# Shaping a minibinder against a Bacteroidota nucleotidyltransferase domain

The starting design is a 75-residue helical minibinder that lays helices 2 and 3 against a nucleotidyltransferase domain-containing protein from Bacteroidota.

Target: MITPDLQNQITLAIKALEPEKIILFGSHAYGHTQQDSDIDLLVIKNIPPEKVKEYRLLVRKKLWEKFKGQGKGFDILVDSSDRIKERISLGDLFYDEIIKKGKVIYA

Starting design: SKLRLIYYLSLIFDGSNMTPEELKIAKKNLKFAKEEAENGESDKQFKKRLEALVKYIKSKKISKKMKKYIDKFFQ

Computed backbone of the complex, before any changes:
Amino acid sequence: MITPDLQNQITLAIKALEPEKIILFGSHAYGHTQQDSDIDLLVIKNIPPEKVKEYRLLVRKKLWEKFKGQGKGFDILVDSSDRIKERISLGDLFYDEIIKKGKVIYA
Amino acid sequence: SKLRLIYYLSLIFDGSNMTPEELKIAKKNLKFAKEEAENGESDKQFKKRLEALVKYIKSKKISKKMKKYIDKFFQ
């Protein structure tokens, strides 16, 4: 689990990139955090697939700038809401778990 | 490698006692994992995708032999 202050700092760092939603998943959302566990974030942004890699790099940059020197690691997924919904309808177990059990930290 | 692991899991699934419906879901999720790895998903997220699939497979009443093979490929 992450603190409300850390959650706020994460959302403020990414907010300028105008995501549709940010979802915390993995160990920080479902149970006790192991030492050195990366923070897993699904950032939902409705952009064409060819722009996703660039957007992901921008998100990583914002987080690095905010948290450099604090020993926090992030694993960032970026996808559109339409692609996530399509994958769940096709039986994507990973996205299904994130949507059902993840913590929405920004919407 | 990630592709070698996906290939071995596919072979194990083909030799299993899973229903056709369960096998279809399992194979679709291997395909999703391959696609996301090709699209730059991190190694940690790839592992988490496969763990979600393994959890699904273990929740089905599969044989002890199948569970043992799956455990051998994962922690």
């Amino acid at each position: 689990m992450i603190t409300p202050d850390l959650q706020n700092q994460i959302t403020l760092a990414i907010k300028a990139l105008e995501p549709e939603k940010i979802i915390l998943f993995g160990s920080h959302a479902y149970g006790h955090t192991q030492q050195d566990s990366d923070i897993d974030l699904l950032v939902i942004k409705n952009i064409p697939p060819e722009k996703v890699k660039e957007y992901r790099l921008l998100v990583r940059k914002k987080l690095w700038e905010k948290f450099k020197g604090q020993g926090k690691g992030f694993d960032i997924l970026v996808d559109s809401s339409d692609r996530i919904k399509e994958r769940i309808s096709l039986g994507d177990l990973f996205y299904d778990e994130i949507i059902k059990k993840g913590k929405v930290i920004y919407a | 490698s990630k592709l070698r692991l996906i290939y071995y899991l596919s072979l194990i699934f083909d030799g299993s006692n899973m229903t056709p419906e369960e096998l279809k879901i399992a194979k679709k999720n291997l395909k999703f994992a391959k696609e996301e790895a090709e699209n730059g998903e991190s190694d940690k997220q790839f592992k988490k995708r496969l763990e979600a699939l393994v959890k699904y497979i273990k929740s089905k009443k599969i044989s002890k032999k199948m569970k043992k093979y799956i455990d051998k490929f994962f922690q």

Helix 2 meets the target's Arg87 and its loop around Asp92. Helix 3 runs from target Asp40 and Asp75 toward Leu93 and Phe94. Every structure and binding change here is computed, and none is confirmed by measurement.

Each variant is compared with the reference, the best design so far. All swaps are in the binder.

## Helix 3 and its surroundings

Binder Gln45 rests on target Asp75 and Leu77, Lys48 pairs with target Asp40, and Lys67 has no steady contact. Is binding gained or reduced with Q45H/K48Q/K67E?

Prediction: gained, making this the reference. His45 adds packing on target Phe25 and Ile76, and both it and Gln48 hydrogen-bond to target Asp40. The ring probably fills this partly polar site better.

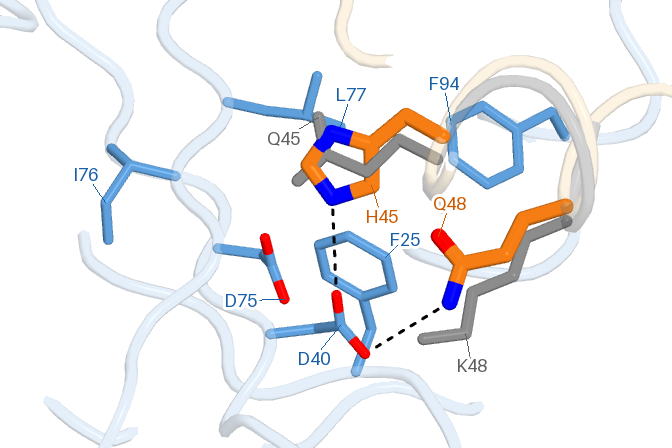
Q45H/K48Q (old side chains gray, new orange) beside target Phe25, Asp40, Asp75 and Ile76 (blue). Here and below, any dashes link polar atoms that lie close in one sampled model; the description keeps to bonds found in a majority of the models.

Binder Arg49 and Lys55 form salt bridges with target Asp92 and Glu97, respectively. If R49W/K55Y were made, would binding suffer?

Prediction: yes, so the reference stays. Trp49 packs more widely, reaching target Leu77 and Tyr95, while Tyr55 loses contact. The extra packing apparently cannot repay the lost charge pairs.

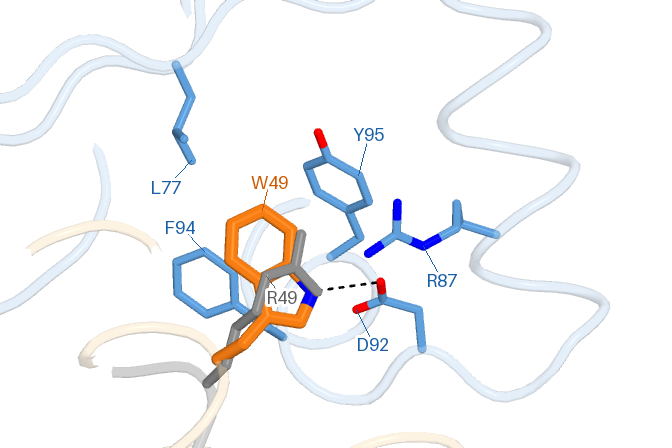
R49W with target Leu77, Asp92, Phe94 and Tyr95.

Binder Gly15 makes no steady contact, and Lys28 grazes target Leu90. Does G15K/K28I leave binding unchanged?

Prediction: no, binding goes up, and both swaps are kept. Ile28 still only grazes the leucine and Lys15 finds no partner, so contacts do not explain the gain.

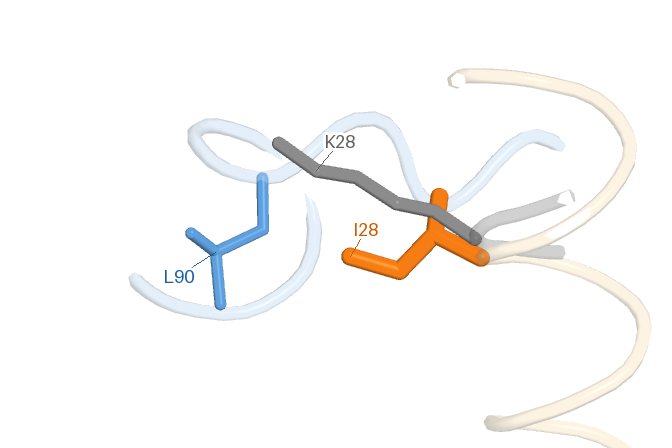
K28I beside target Leu90.

Binder Ala37 is off the interface, while Lys44 bonds to target Asp40, Asp75 and the Asp38 backbone. Is binding gained or reduced with A37I/K44S?

Prediction: gained, giving a new reference. Ser44 gives up those bonds and Ile37 makes no steady contact, but binder Glu38 gains a backbone hydrogen bond to target Lys53. The binder may be seating itself differently.

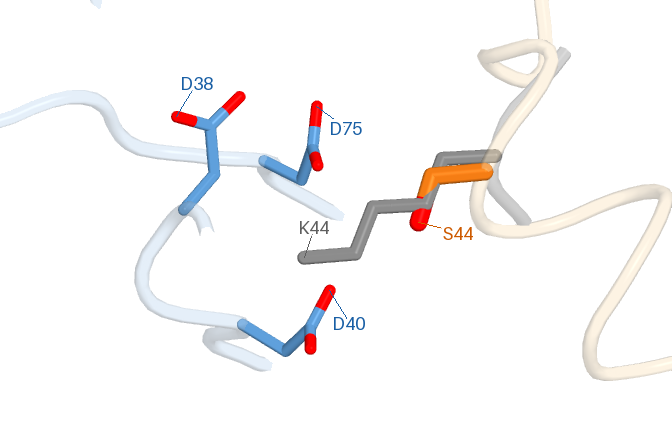
K44S near target Asp38, Asp40 and Asp75.

## Helix 2 and its neighbors

Binder Ile25 and Asn29 lie on target Leu93, with Asn29 hydrogen-bonding to the Gly91 and Leu93 backbone. Binder Glu38 holds target Lys53, and Ser42 skims target Asp75. If I25V/N29F/E38Y/S42R were made, would binding suffer?

Prediction: yes, severely, and no reliable bound arrangement emerges. Phenylalanine cannot make asparagine's side-chain hydrogen bonds, a plausible cause, though any of these swaps could contribute.

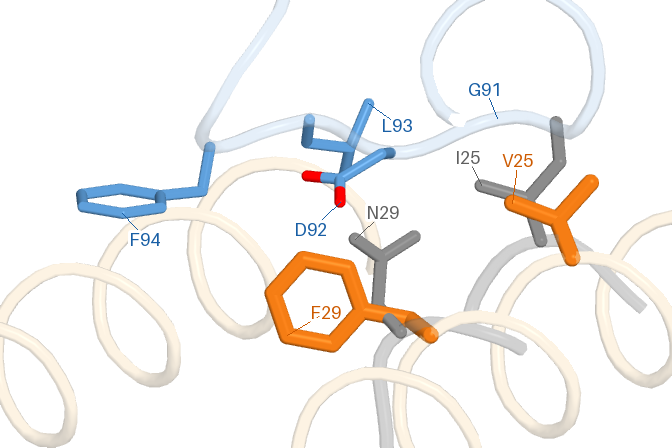
N29F and I25V with target Gly91 through Phe94.

Binder Thr19, Lys24 and Lys68 have no lasting target contacts. Does T19S/K24R/K68E leave binding unchanged?

Prediction: yes, essentially, so the reference stands. Arg24 hydrogen-bonds to the backbone of target Leu90 without evident benefit.

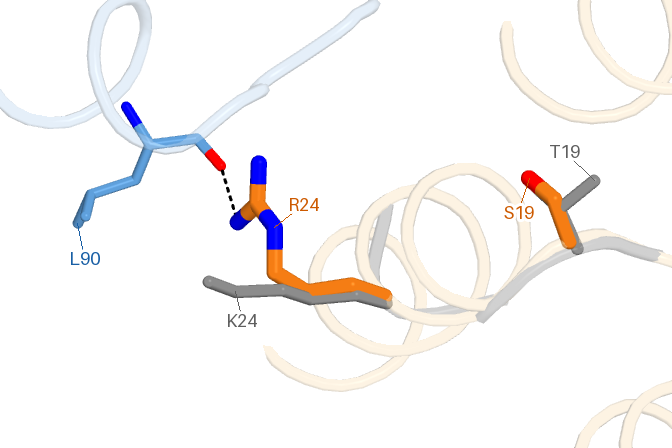
K24R and T19S, with target Leu90.

Binder Glu35 pairs with target Arg87, Glu38 and Asn39 make backbone bonds to target Lys53 and Arg56, and Gln48 bonds to target Asp40. Is binding gained or reduced with E35D/E38K/N39S/Q48M?

Prediction: neither; it is about the same. Only position 39 keeps its bond. Met48 packs on target Phe25 and Phe94, perhaps offsetting the polar losses.

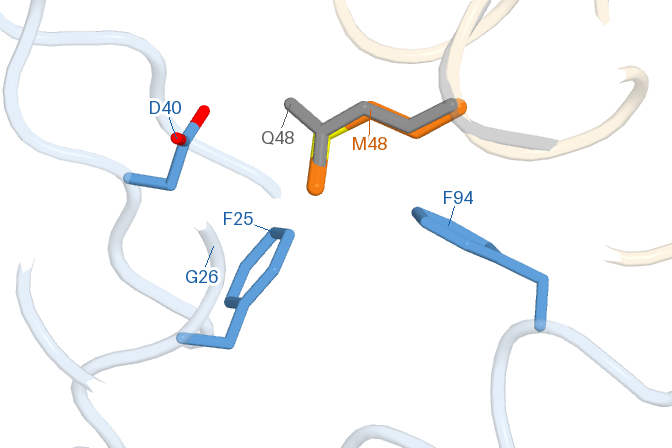
Q48M among target Phe25, Asp40 and Phe94.

## The helix faces and the scaffold

Neither binder Arg4 nor Phe46 steadily touches the target. If R4Q/F46L were made, would binding suffer?

Prediction: yes, greatly. The new residues stay off the target too, yet the backbone bonds to target Lys53 and Arg56 disappear. Phe46 may support the binder's own fold.

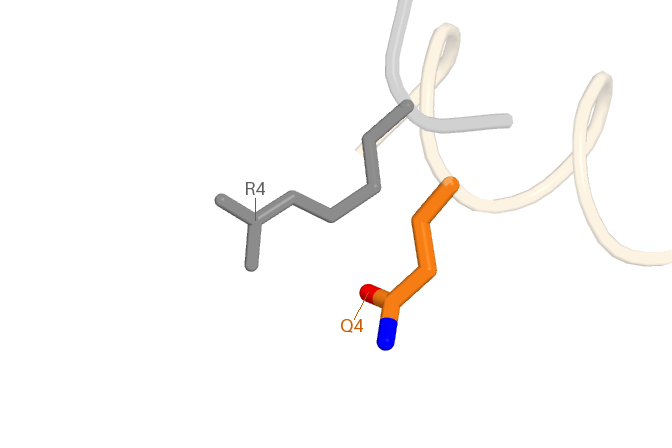
R4Q, with no target residue close enough to draw.

Binder Ile28 brushes target Leu90, Leu53 brushes target Leu93, and Tyr56 packs on that same Leu93. Does I28E/L53Y/Y56I leave binding unchanged?

Prediction: no, it drops steeply. Tyr53 and Ile56 both pack on target Leu93, but binder Ile25 loses it, and the backbone bonds to target Lys53 and Arg56 vanish. Reshaping this hydrophobic cluster may shift the helices.

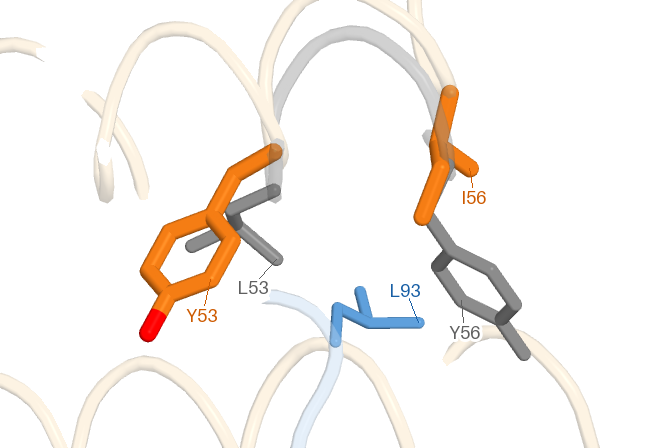
Y56I and L53Y around target Leu93.

Binder Arg4, Lys65 and Phe73 all lack steady target contacts. Is binding gained or reduced with R4Q/K65Q/F73Y?

Prediction: neither, and no new contacts form. Since R4Q is tolerated here, suspicion for the R4Q/F46L loss falls on F46L.

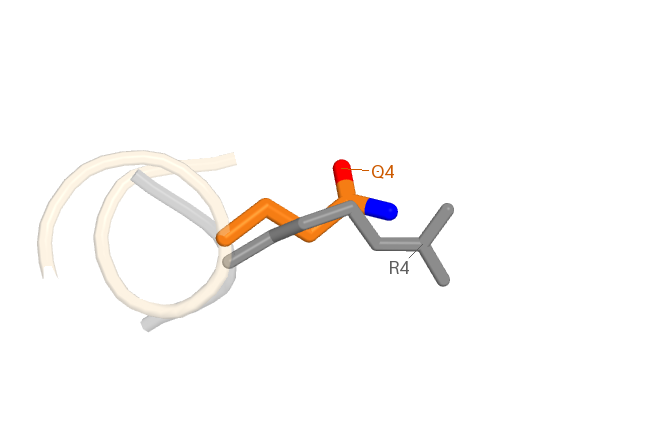
R4Q, away from the target.

Binder Arg4 has no partner, and the Glu38 backbone bonds to target Lys53. If R4Q/E38K were made, would binding suffer?

Prediction: no, it would hold steady. Lys38 merely skims target Lys53, suggesting that this bond is dispensable.

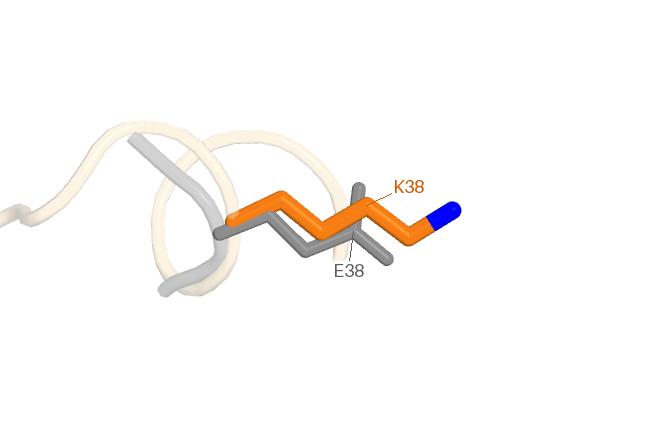
E38K, with no target residue near enough to show.

## Helix 2 and the adjoining loop

Binder Glu36 pairs with target Arg83 and Arg87 but sits near target Asp79. Ser10, Ile12 and Lys60 make no steady contact. Does S10D/I12L/E36A/K60P leave binding unchanged?

Prediction: no, binding rises, and this becomes the reference. None of the new residues holds the target, but binder Glu41 packs on target Leu77. Relief of repulsion from Asp79 may help, as may changes within the fold.

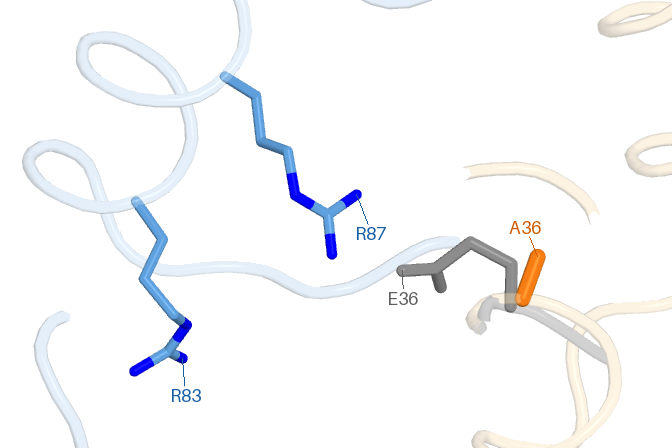
E36A with target Arg83 and Arg87.

Binder Ile28 now packs on target Leu90, Asn29 bonds to the target's loop backbone, and Arg49 pairs with target Asp92. Is binding gained or reduced with I28L/N29D/R49Q?

Prediction: sharply reduced. Asp29 loses the bond to target Gly91 and brings negative charge near Asp92, while Gln49 offers only a hydrogen bond. Packing on target Leu90 also loosens. The acidic loop probably disfavors this shift in charge.

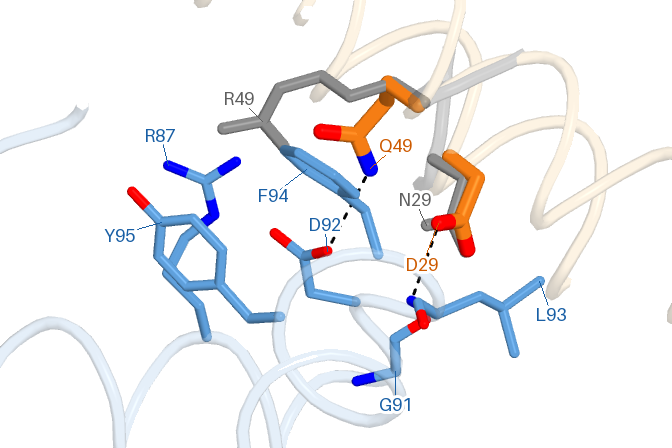
N29D/R49Q beside target Gly91, Asp92, Leu93 and Phe94.

Binder Ile28, Glu35, Glu38 and Glu41 contact target Leu90, Arg87, Lys53 and Leu77, respectively. If I28V/E35I/E38K/E41A were made, would binding suffer?

Prediction: no, it would stay about level. Each of those contacts fades or disappears, suggesting that they are secondary.

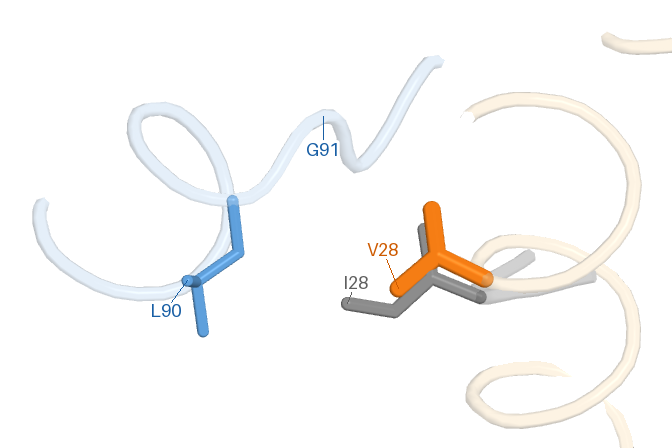
I28V near target Leu90 and Gly91.

Binder Tyr7 is off the interface, and Asn39 bonds to target Arg56. Does Y7E/N39A leave binding unchanged?

Prediction: yes, roughly. Ala39 keeps the bond, which uses the binder's backbone and needs no particular side chain.

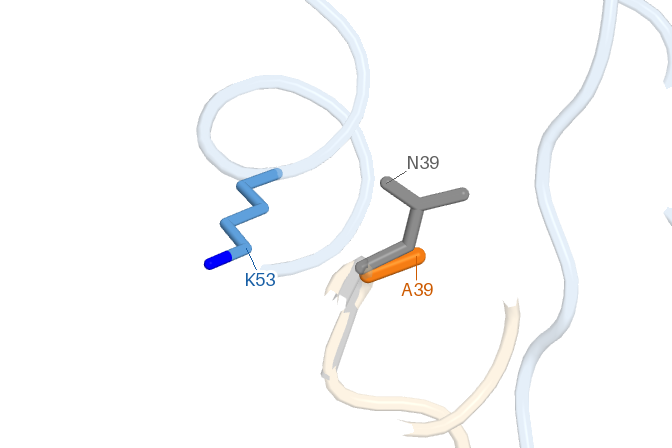
N39A with target Lys53.

Binder Asn29 grips the target's loop backbone, while Glu38, Asn39 and Gly40 lie by target Lys53 and Arg56. Is binding gained or reduced with N29Y/E38W/N39E/G40W?

Prediction: heavily reduced. Tyr29 bonds to the backbone of target Phe94 instead, Trp40 packs on target Lys53, and Glu39 pairs with target Arg83 and Arg87. However, binder Ile25 leaves target Leu93 and Gln48 releases target Asp40. The added bulk may displace the binder.

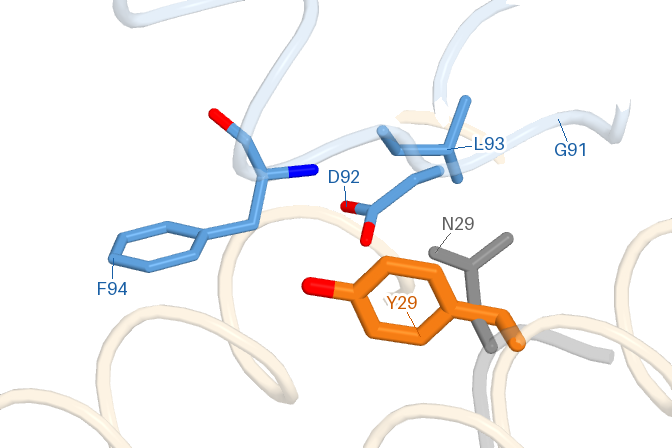
N29Y against target Gly91 through Phe94.

Binder Ile25 packs on target Leu93, Phe32 on target Arg87, Leu90 and Asp92, and Glu41 on target Leu77. If I25M/F32Y/E41D were made, would binding suffer?

Prediction: no, it would change little. Met25 also reaches target Gly91, Tyr32 loses target Leu90, and Asp41 pairs with target Arg56. These modest trades may cancel.

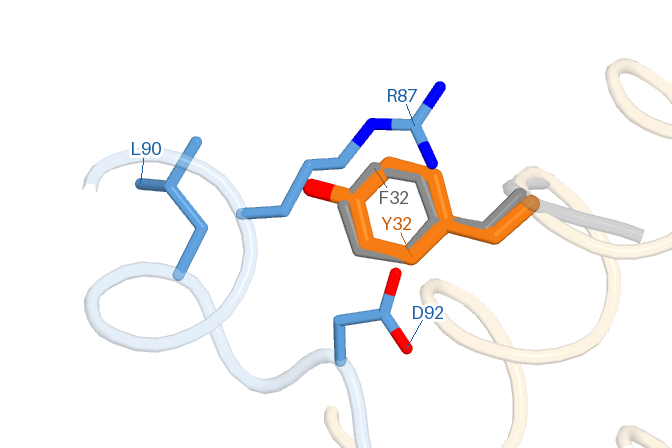
F32Y beside target Arg87, Leu90 and Asp92.

Binder Asn39 and Ser42 hydrogen-bond to target Arg56 and Asp75, respectively. Does N39E/S42N leave binding unchanged?

Prediction: yes, about unchanged. Both bonds survive, and Glu39 adds a salt bridge to target Arg83, perhaps too exposed to count for much.

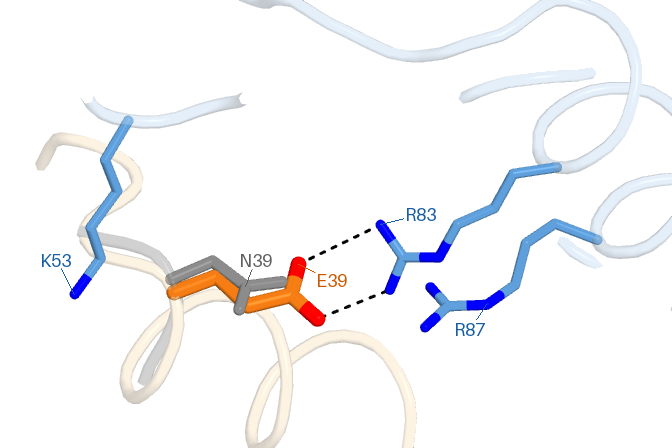
N39E with target Lys53, Arg83 and Arg87.

## What the target wants

The best design combines Q45H/K48Q/K67E, G15K/K28I, A37I/K44S and S10D/I12L/E36A/K60P. It is predicted to bind far better than the start, with a confidently modelled interface.

Final design: SKLRLIYYLDLLFDKSNMTPEELKIAKINLKFAKEAIENGESDSHFKQRLEALVKYIKSPKISKKMEKYIDKFFQ

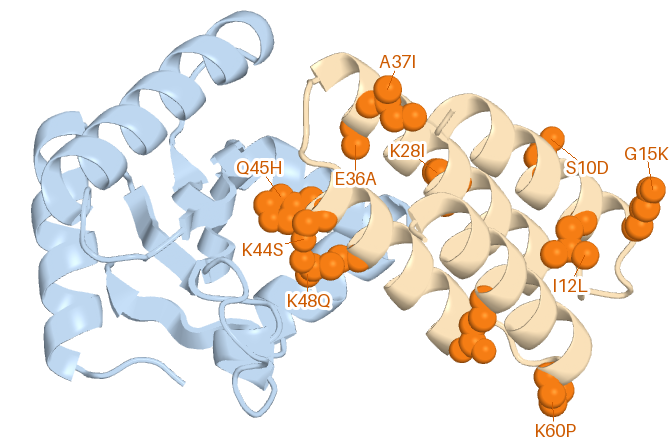
The final complex, target pale blue and binder pale orange, with changed side chains as orange spheres.

The predictions favor a close fit around the target's Leu90 to Phe94 stretch. Binder Asn29 supplies a small, neutral partner for its backbone, and Arg49 a positive charge for target Asp92. Every variant replacing either fares worse, though always alongside other swaps. Hydrophobic or aromatic side chains at binder positions 25, 28, 32, 53 and 56 cover target Leu90 and Leu93.

Near target Phe25 and Asp40, the predictions favor binder His45, which both packs and hydrogen-bonds, with glutamine or methionine at 48. Binder Lys55 complements target Glu97, and Phe46 seems worth preserving for the fold. Binder positions 35, 38, 39 and 41 accept varied side chains, and the salt bridges at 36 and 44 appear unnecessary.

The predictions argue against bulk or negative charge at binder position 29, against giving up the charge pairs at 49 and 55, and against reshaping the cluster on target Leu93 wholesale.